User: An exposed phenylalanine sits midway along one helix of this site on bacteriohemerythrin from Dechloromonas. How does the minibinder approach it?

Target: MQIVWNSSMETGVRTIDRQHEELIGMINDLAAILETHPDQATLEDILRRLKAYVIFHFSTEESLLANLPDQQEHALAHLAMHREFAGQLAAQGETLRADDAAALQGLLDYLQGWLLNHILKTDRQLGQLLNRQAVESAGIERVVSR

Starting binder: SEEDEEEIKQVKIRVQAFLKFLKQMGIDPKAVAKFGKELKKKIKKLVKEGKSVDEIIDVVIEDFEAFLDKKGKPFLKKFLKMLKRQLR

The predicted pose of the binder on its target:
């Protein structure tokens, strides 16, 4: 199944939304490549690039969380979700074989389900918290919308 | 101006995010921390000299590029290009 990016997925934080669109594109590319029965080297390359982008994206969100000091409960839960997902992706990617179709499909299903839930719930809440802080601190429009 | 001050704040946030990314990608945390301190000081100096936000971004990207070359991590430069685009 392919995820179609659309405006209903927007968090309202431009940098996050751009990165979400890119990450969805990478997962869709993985889904398409798996249908071609890639060799092990091709699989490992796309997984390595996906892992690096996930870390890049999470680092962006985590730096934004550091600027919300009154949101410790959200920040702790958000960080824990990031660590668990990154750990799962790393662990499964290290042992995944290109000829193990069931394991490949399982990883793809996990990536798609996790990412959609994270975007629509946790990152949307992050966007709301960042927007509220920008309004309260200076009476200006959204600080992170650049 | 207030708009320039806010843009510099956003640059600093994104710089911190990229420094965290580099540590998680396996670059020595002490080297990243030292580089980060030097870069923050340089940003402060450029702001005092009246440099534009675009000039500051260019310097930040150049310094990150040199750091990545020094650490032998050229594959990470594509993420640096993404950072530069996102700062605009």
């Amino acid at each position: 199944m392919q995820i179609v990016w659309n405006s209903s997925m927007e968090t309202g934080v431009r940098t996050i939304d751009r990165q979400h669109e890119e990450l969805i594109g990478m997962i869709n590319d993985l889904a398409a490549i798996l249908e071609t029965h890639p060799d092990q080297a091709t699989l490992e390359d796309i997984l390595r690039r996906l892992k690096a982008y996930v870390i890049f994206h999470f680092s962006t969100e985590e730096s934004l969380l550091a600027n919300l000091p009154d949101q410790q409960e959200h920040a702790l839960a958000h960080l824990a979700m990031h660590r668990e997902f990154a750990g799962q992706l790393a662990a499964q990617g290290e042992t995944l074989r290109a000829d193990d179709a069931a394991a490949l499909q399982g990883l793809l299903d996990y990536l798609q389900g996790w990412l959609l839930n994270h975007i629509l719930k946790t990152d949307r809440q992050l966007g709301q918290l960042l927007n509220r802080q920008a309004v309260e601190s200076a009476g200006i429009e959204r600080v992170v919308s650049r | 101006s207030e708009e320039d001050e806010e843009e510099i704040k956003q640059v600093k946030i994104r710089v911190q995010a990229f420094l965290k990314f580099l540590k998680q990608m396996g670059i020595d945390p002490k080297a990243v921390a030292k580089f980060g301190k030097e870069l923050k000081k340089k940003i402060k100096k450029l702001v005092k000299e009246g440099k534009s936000v675009d000039e500051i971004i260019d310097v930040v990207i150049e310094d990150f590029e040199a750091f990545l070359d020094k650490k032998g991590k050229p594959f990470l430069k594509k993420f640096l290009k993404m950072l530069k685009r996102q700062l605009r």

Model: That is the target's Phe56, and the binder lays its first and fourth helices across the surface around it. All structures and outcomes here are computed, and none has been checked by experiment.

User: What do Q16R, F79Y and L87M do together?

Model: They are predicted to diminish binding, so the starting design stays. The binder's Tyr79 keeps the target's Ala52 and Tyr53 but loses Phe56, and binder Ile13 leaves target Asn67. Arg16 only grazes the target, and Met87 makes no lasting contact. The lost packing may matter, but no single substitution can be blamed.

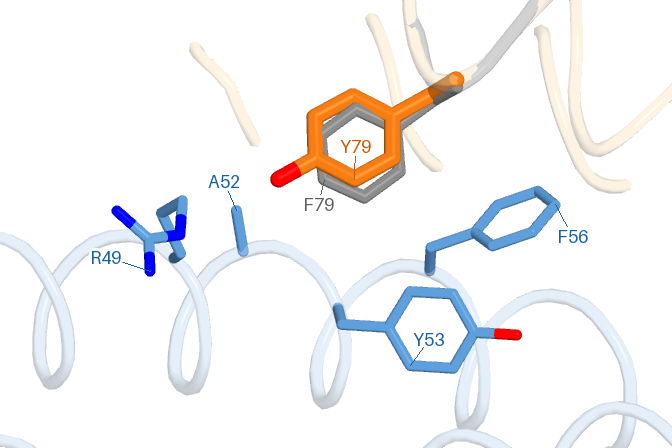
F79Y near target Arg49, Ala52, Tyr53 and Phe56, with the old side chain gray, the new one orange and target residues blue. The close-ups each come from a single predicted structure, whose polar contacts are dashed; only those that persist from model to model count as bonds in the text.

User: And F18K?

Model: It is strongly disfavored by the calculation. The binder's Phe18 rests against target Phe56, and with lysine there is no reliable model of the complex. A flexible, charged side chain is probably a poor partner for that ring.

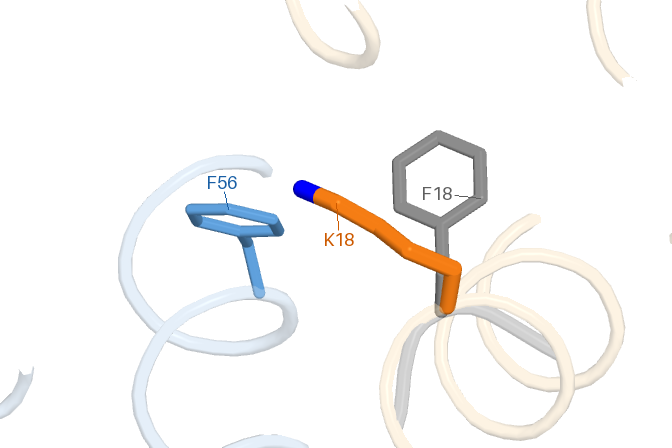
F18K in an overlay with target Phe56.

User: How does M82E fare?

Model: This mutant is expected to be a stronger binder and becomes the best design so far. Met82 leaned on the target's Tyr53, whereas Glu82 hydrogen-bonds to it and touches Phe56. Glutamate may suit this spot by offering both a polar tip and a short nonpolar stem. Binder Phe75 also gains contact with target Arg49.

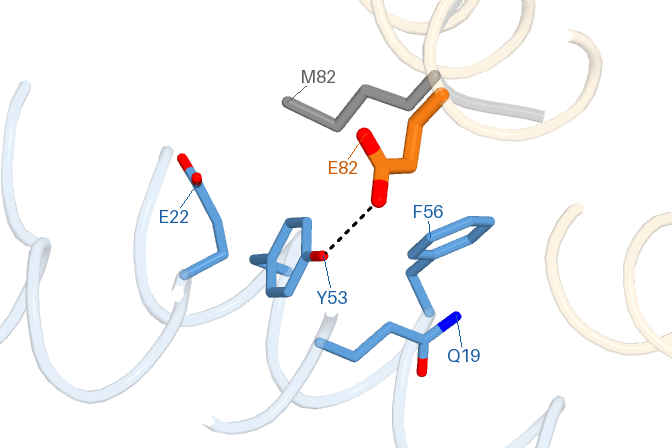
M82E with target Gln19, Glu22, Tyr53 and Phe56.

User: With Glu82 in place, what about F75H?

Model: Predicted binding is about the same, so Phe75 stays. It lies against the target's Arg48, Arg49 and Ala52, while histidine keeps no consistent contact. That patch apparently contributes little.

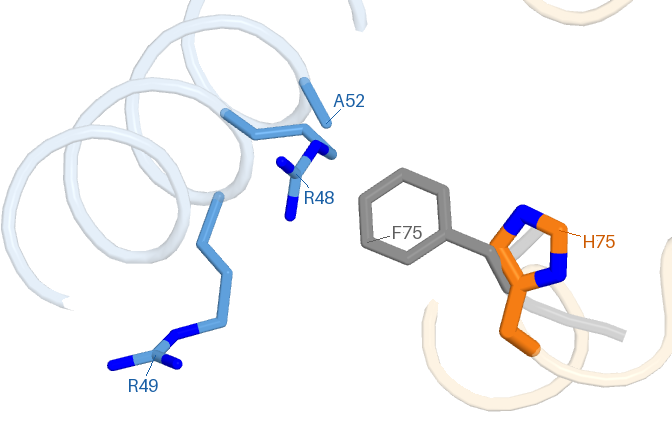
F75H beside target Arg48, Arg49 and Ala52.

User: What does Q86Y do?

Model: The calculation is indifferent, and it is not kept. Tyrosine retains glutamine's contact with target Thr15 and adds Thr60, so touching more of the target need not help.

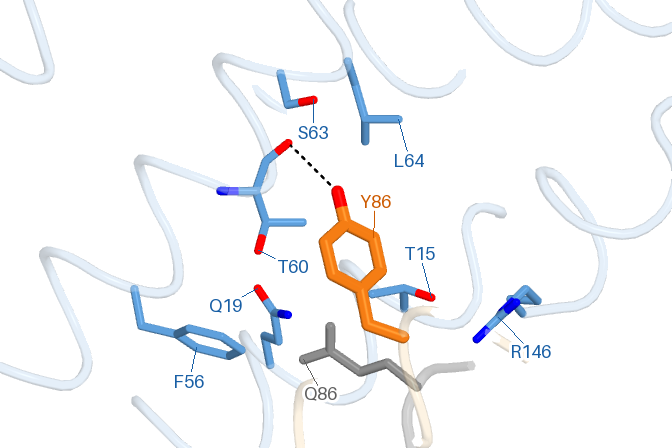
Q86Y among target residues including Thr15 and Thr60.

User: And F79M?

Model: No real change in binding is predicted, and Phe79 remains. Methionine gives up the target's Ala52 but still covers Tyr53 and Phe56, suggesting that an aromatic ring is optional here.

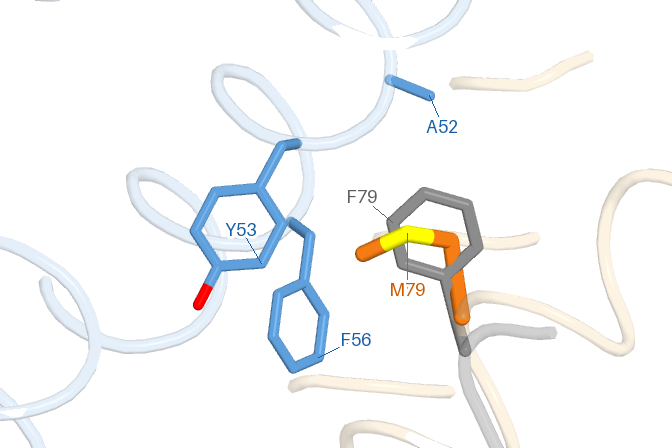
F79M with target Ala52, Tyr53 and Phe56.

User: What happens with K20L?

Model: It is predicted to boost binding and joins Glu82 in the best design so far. Leucine keeps lysine's contact with target Ser59 but forfeits a salt bridge to Glu62. The contacts don't explain the gain, though exposed salt bridges are often worth little, and leucine suits a helix well.

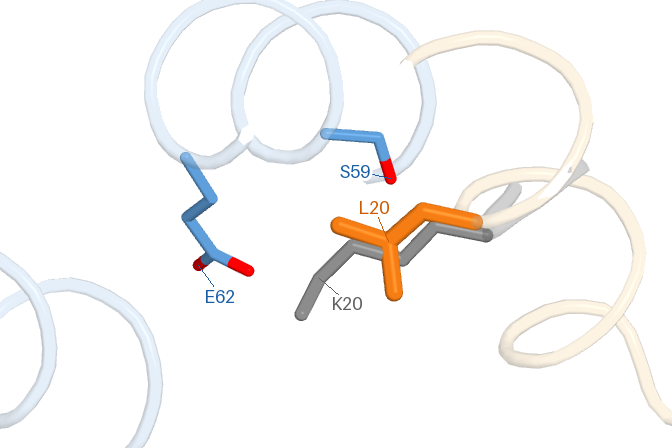
K20L beside target Ser59 and Glu62.

User: How about Q16N, R85Q and Q86L together?

Model: That mutant is expected to be a much weaker binder and is dropped. The binder's Asn16 loses faint contacts with target Ser63 and Asn67. Gln85 removes a positive charge near target Arg18 but holds nothing itself, and Leu86 trades Thr15 for Phe56. Binder Glu82 also loses its hydrogen bond to Tyr53. These effects cannot be separated.

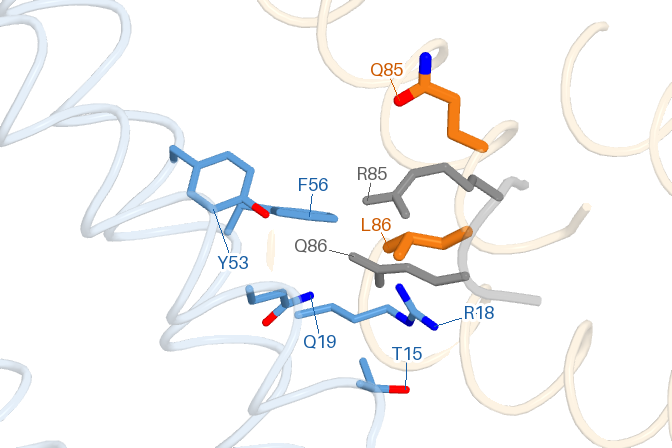
Q86L and R85Q with target Thr15, Arg18, Gln19, Tyr53 and Phe56.

User: What of R14N, F21D and E82L?

Model: The calculation strongly disfavors them and finds no dependable binding arrangement. Previously, the binder's Arg14 hydrogen-bonded to target Thr15 and the Arg146 backbone, Phe21 covered Ile55 and Phe56, and Glu82 bonded to Tyr53. Putting aspartate against a nonpolar patch is a plausible cause, but all three positions change at once.

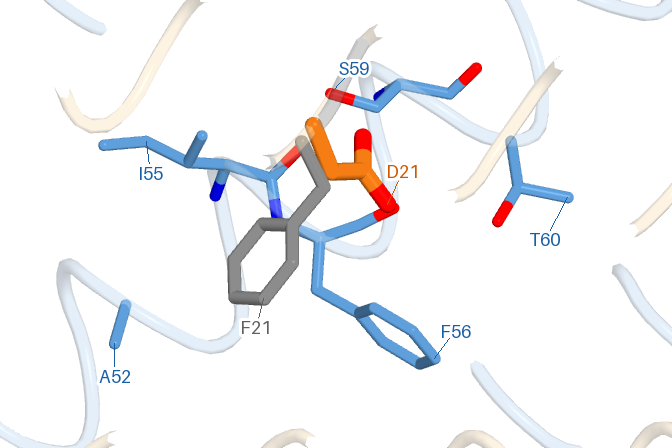
F21D in an overlay with target Ala52, Ile55, Phe56, Ser59 and Thr60.

User: And A17L?

Model: Binding is predicted to diminish sharply. The binder's Ala17 just brushes the target's Ser59, Thr60 and Ser63, and with leucine the complex cannot be modelled convincingly. The helices probably pass too close here to admit a larger side chain.

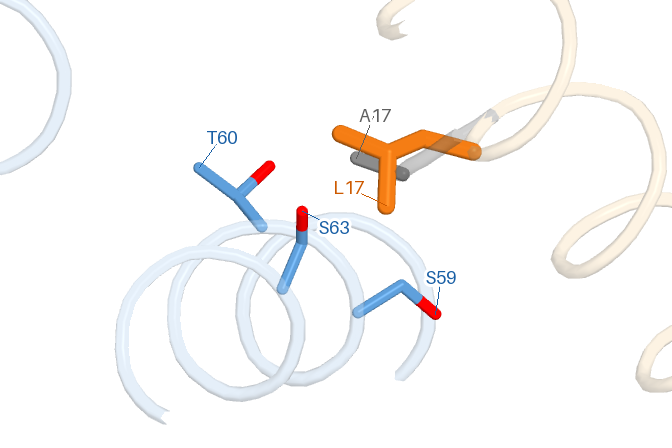
A17L facing target Ser59, Thr60 and Ser63.

User: What do R14V, F79W and E82N give?

Model: A much weaker binder is expected. The binder's Val14 loses arginine's hydrogen bonds and merely skims target Thr15, while Asn82 lets go of Tyr53 and Phe56. Trp79 retains phenylalanine's three partners, which points toward the other two substitutions without clearing it. New contacts elsewhere, such as binder Ile13 with target Leu64, evidently don't compensate.

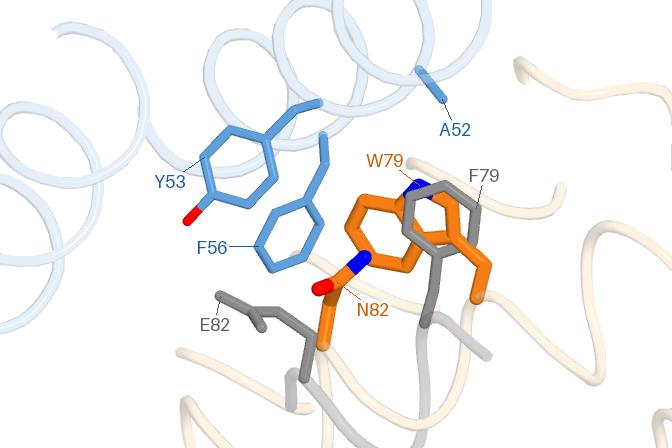
F79W and E82N in an overlay with target Ala52, Tyr53 and Phe56.

User: How do F21M, F79Y and R88I fare?

Model: They are heavily disfavored by the calculation, with no trustworthy placement of the binder. Its Phe21 and Phe79 both contacted target Phe56, while Arg88 had no regular partner. Altering two neighbors of that ring together may be too much, though their shares are unknown.

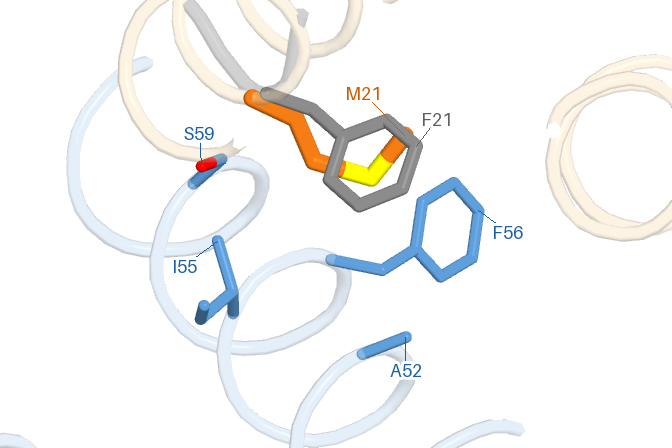
F21M in an overlay with target Ala52, Ile55, Phe56 and Ser59.

User: What about L20E?

Model: It is predicted to diminish binding, so Leu20 stays. Leucine sits against target Ser59, which glutamate hardly reaches. A negative charge near the target's Glu62 may also be unwelcome.

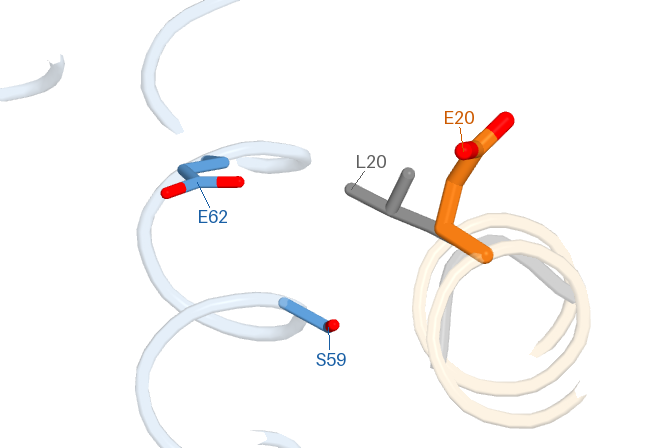
L20E beside target Ser59 and Glu62.

User: And F79I?

Model: Expected binding holds level, and the substitution is not adopted. Isoleucine contacts the target's Ala52, Tyr53 and Phe56 just as phenylalanine does, again suggesting that nonpolar bulk suffices. Binder Glu82 swaps its hydrogen bond to Tyr53 for simple contact, so that bond seems dispensable.

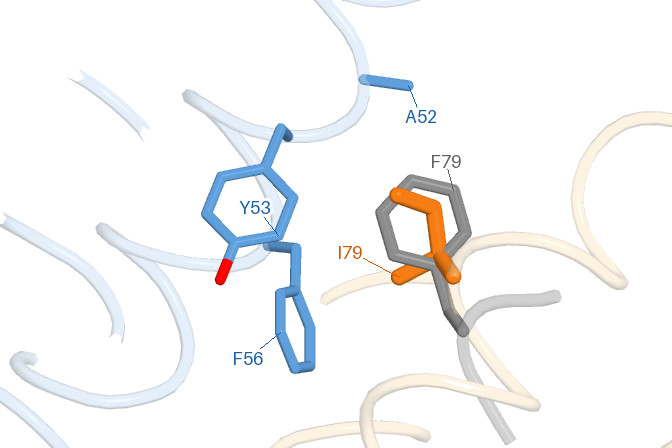
F79I with target Ala52, Tyr53 and Phe56.

User: What does Q86D do?

Model: It is predicted to boost binding greatly, making a new best design so far. Aspartate keeps the contact with target Thr15 and adds a salt bridge to Arg18 and a hydrogen bond to Gln19. Binder Arg85 also gains a backbone hydrogen bond with that arginine. Complementing this positive, polar patch probably outweighs binder Glu82 losing its bond to Tyr53 and lying near target Glu22.

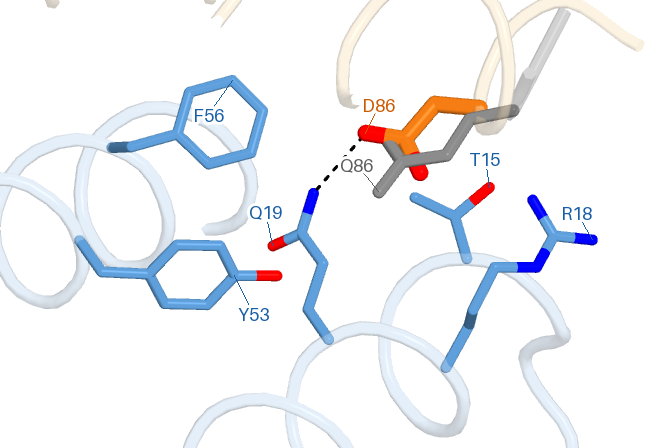
Q86D with target Thr15, Arg18, Gln19, Tyr53 and Phe56.

User: With Asp86 in place, how does A17G fare?

Model: It is neutral in the calculation, and Ala17 stays. Glycine still brushes target Ser59 and Ser63 but no longer Thr60. Alanine's methyl group seems to add little.

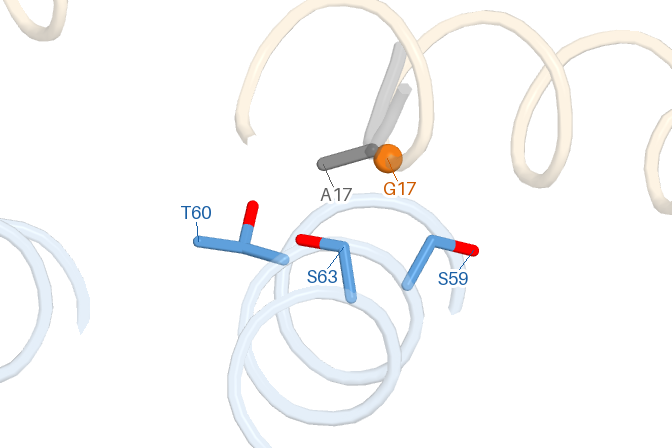
A17G facing target Ser59, Thr60 and Ser63.

User: And A17Q?

Model: This mutant is expected to bind far more weakly. Glutamine presses against target Phe56 and Ser59, and the binder shifts. Its Ile13 loses Ser63 and Asn67, and its Arg14 abandons Thr15 for Phe56, Ser59 and Thr60. Since leucine also fares badly here, size is a likelier problem than polarity.

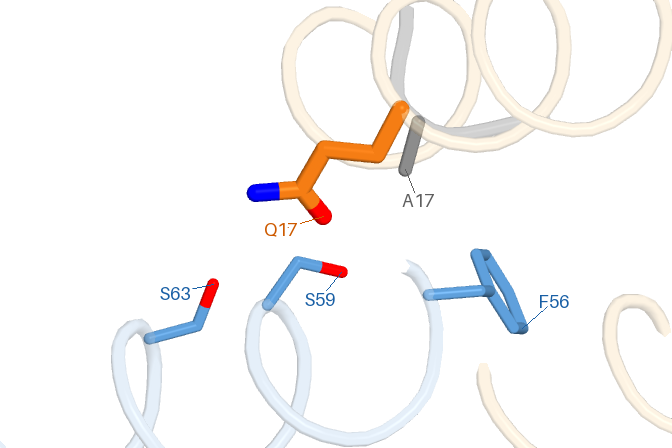
A17Q in an overlay with target Phe56, Ser59 and Ser63.

User: What about Q24R, R85K and D86M together?

Model: They are favored by the calculation, and all three enter the best design so far. The binder's Arg24 keeps target Ile55 and adds a hydrogen bond to Ser59 and a salt bridge to Glu62. Lys85 retains the backbone hydrogen bond with Arg18. Met86 gives up aspartate's bonds to Arg18 and Gln19 and lies across Thr15, Phe56 and Thr60. The gain belongs to the set, so methionine is not shown to beat aspartate.

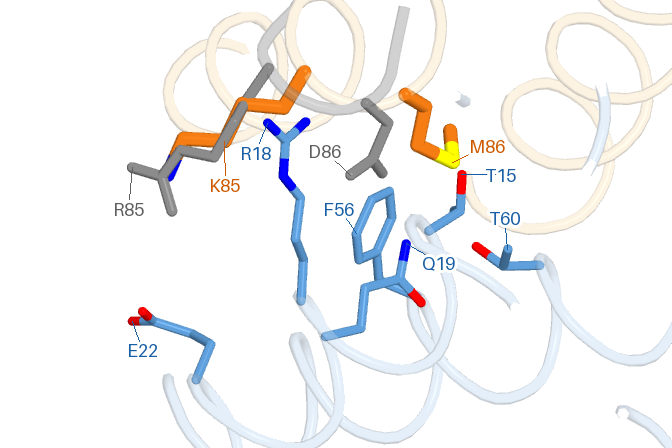
D86M and R85K with target Thr15, Arg18, Gln19, Glu22, Phe56 and Thr60.

User: What does A17G do in this background?

Model: Predicted binding is essentially unchanged, so alanine is retained. Glycine replaces light contacts with target Ser59, Thr60 and Ser63 by a backbone hydrogen bond with Ser63, again fitting a position that mainly needs to be small.

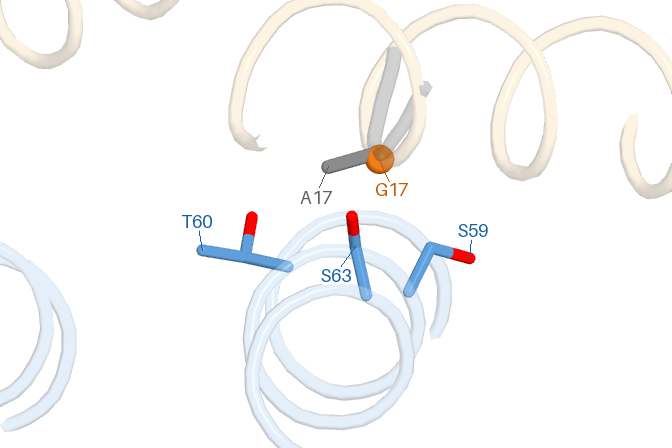
A17G near target Ser59, Thr60 and Ser63.

User: Which design comes out best overall?

Model: The one carrying K20L, Q24R, M82E, R85K and Q86M relative to the start. It is expected to be a much stronger binder than the starting design, and its interface is modelled with confidence.

Final binder: SEEDEEEIKQVKIRVQAFLLFLKRMGIDPKAVAKFGKELKKKIKKLVKEGKSVDEIIDVVIEDFEAFLDKKGKPFLKKFLKELKKMLR

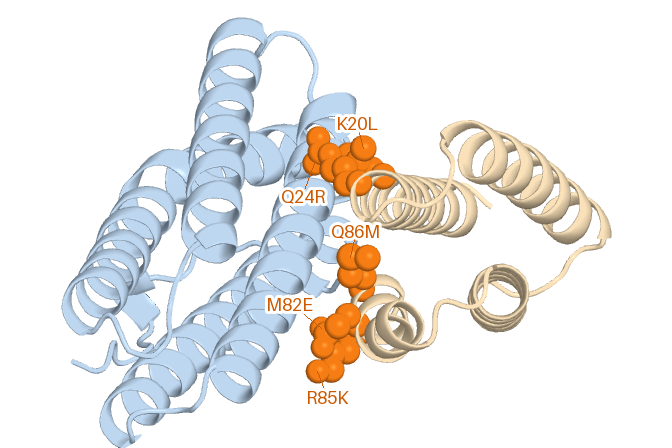
The whole final complex, with the target pale blue, the binder pale orange and side chains that differ from the start as orange spheres.

User: What does this target want from a binder?

Model: The predictions favor nonpolar cover over the target's Phe56 and neighboring Ala52, Tyr53 and Ile55, supplied by binder Phe18, Phe21, Met25 and Phe79. Phe18 has the clearest support, while Phe21 changes only alongside other positions and Met25 is untested. Position 79 also accepts methionine or isoleucine, and position 75 tolerates histidine. Facing the target's Ser59, Thr60 and Ser63, binder position 17 should be alanine or glycine, and leucine is preferred at 20.

Around that core, the predictions favor binder Glu82 beside target Tyr53. Position 86 does well as aspartate paired with target Arg18 and Gln19, or as methionine together with binder Lys85 and Arg24, the latter reaching target Glu62. Binder Arg14 looks worth keeping, although it too is never changed alone. The calculations argue against lysine at binder position 18, glutamate at 20 and bulk at 17, and they urge caution about replacing several of Phe56's partners at once.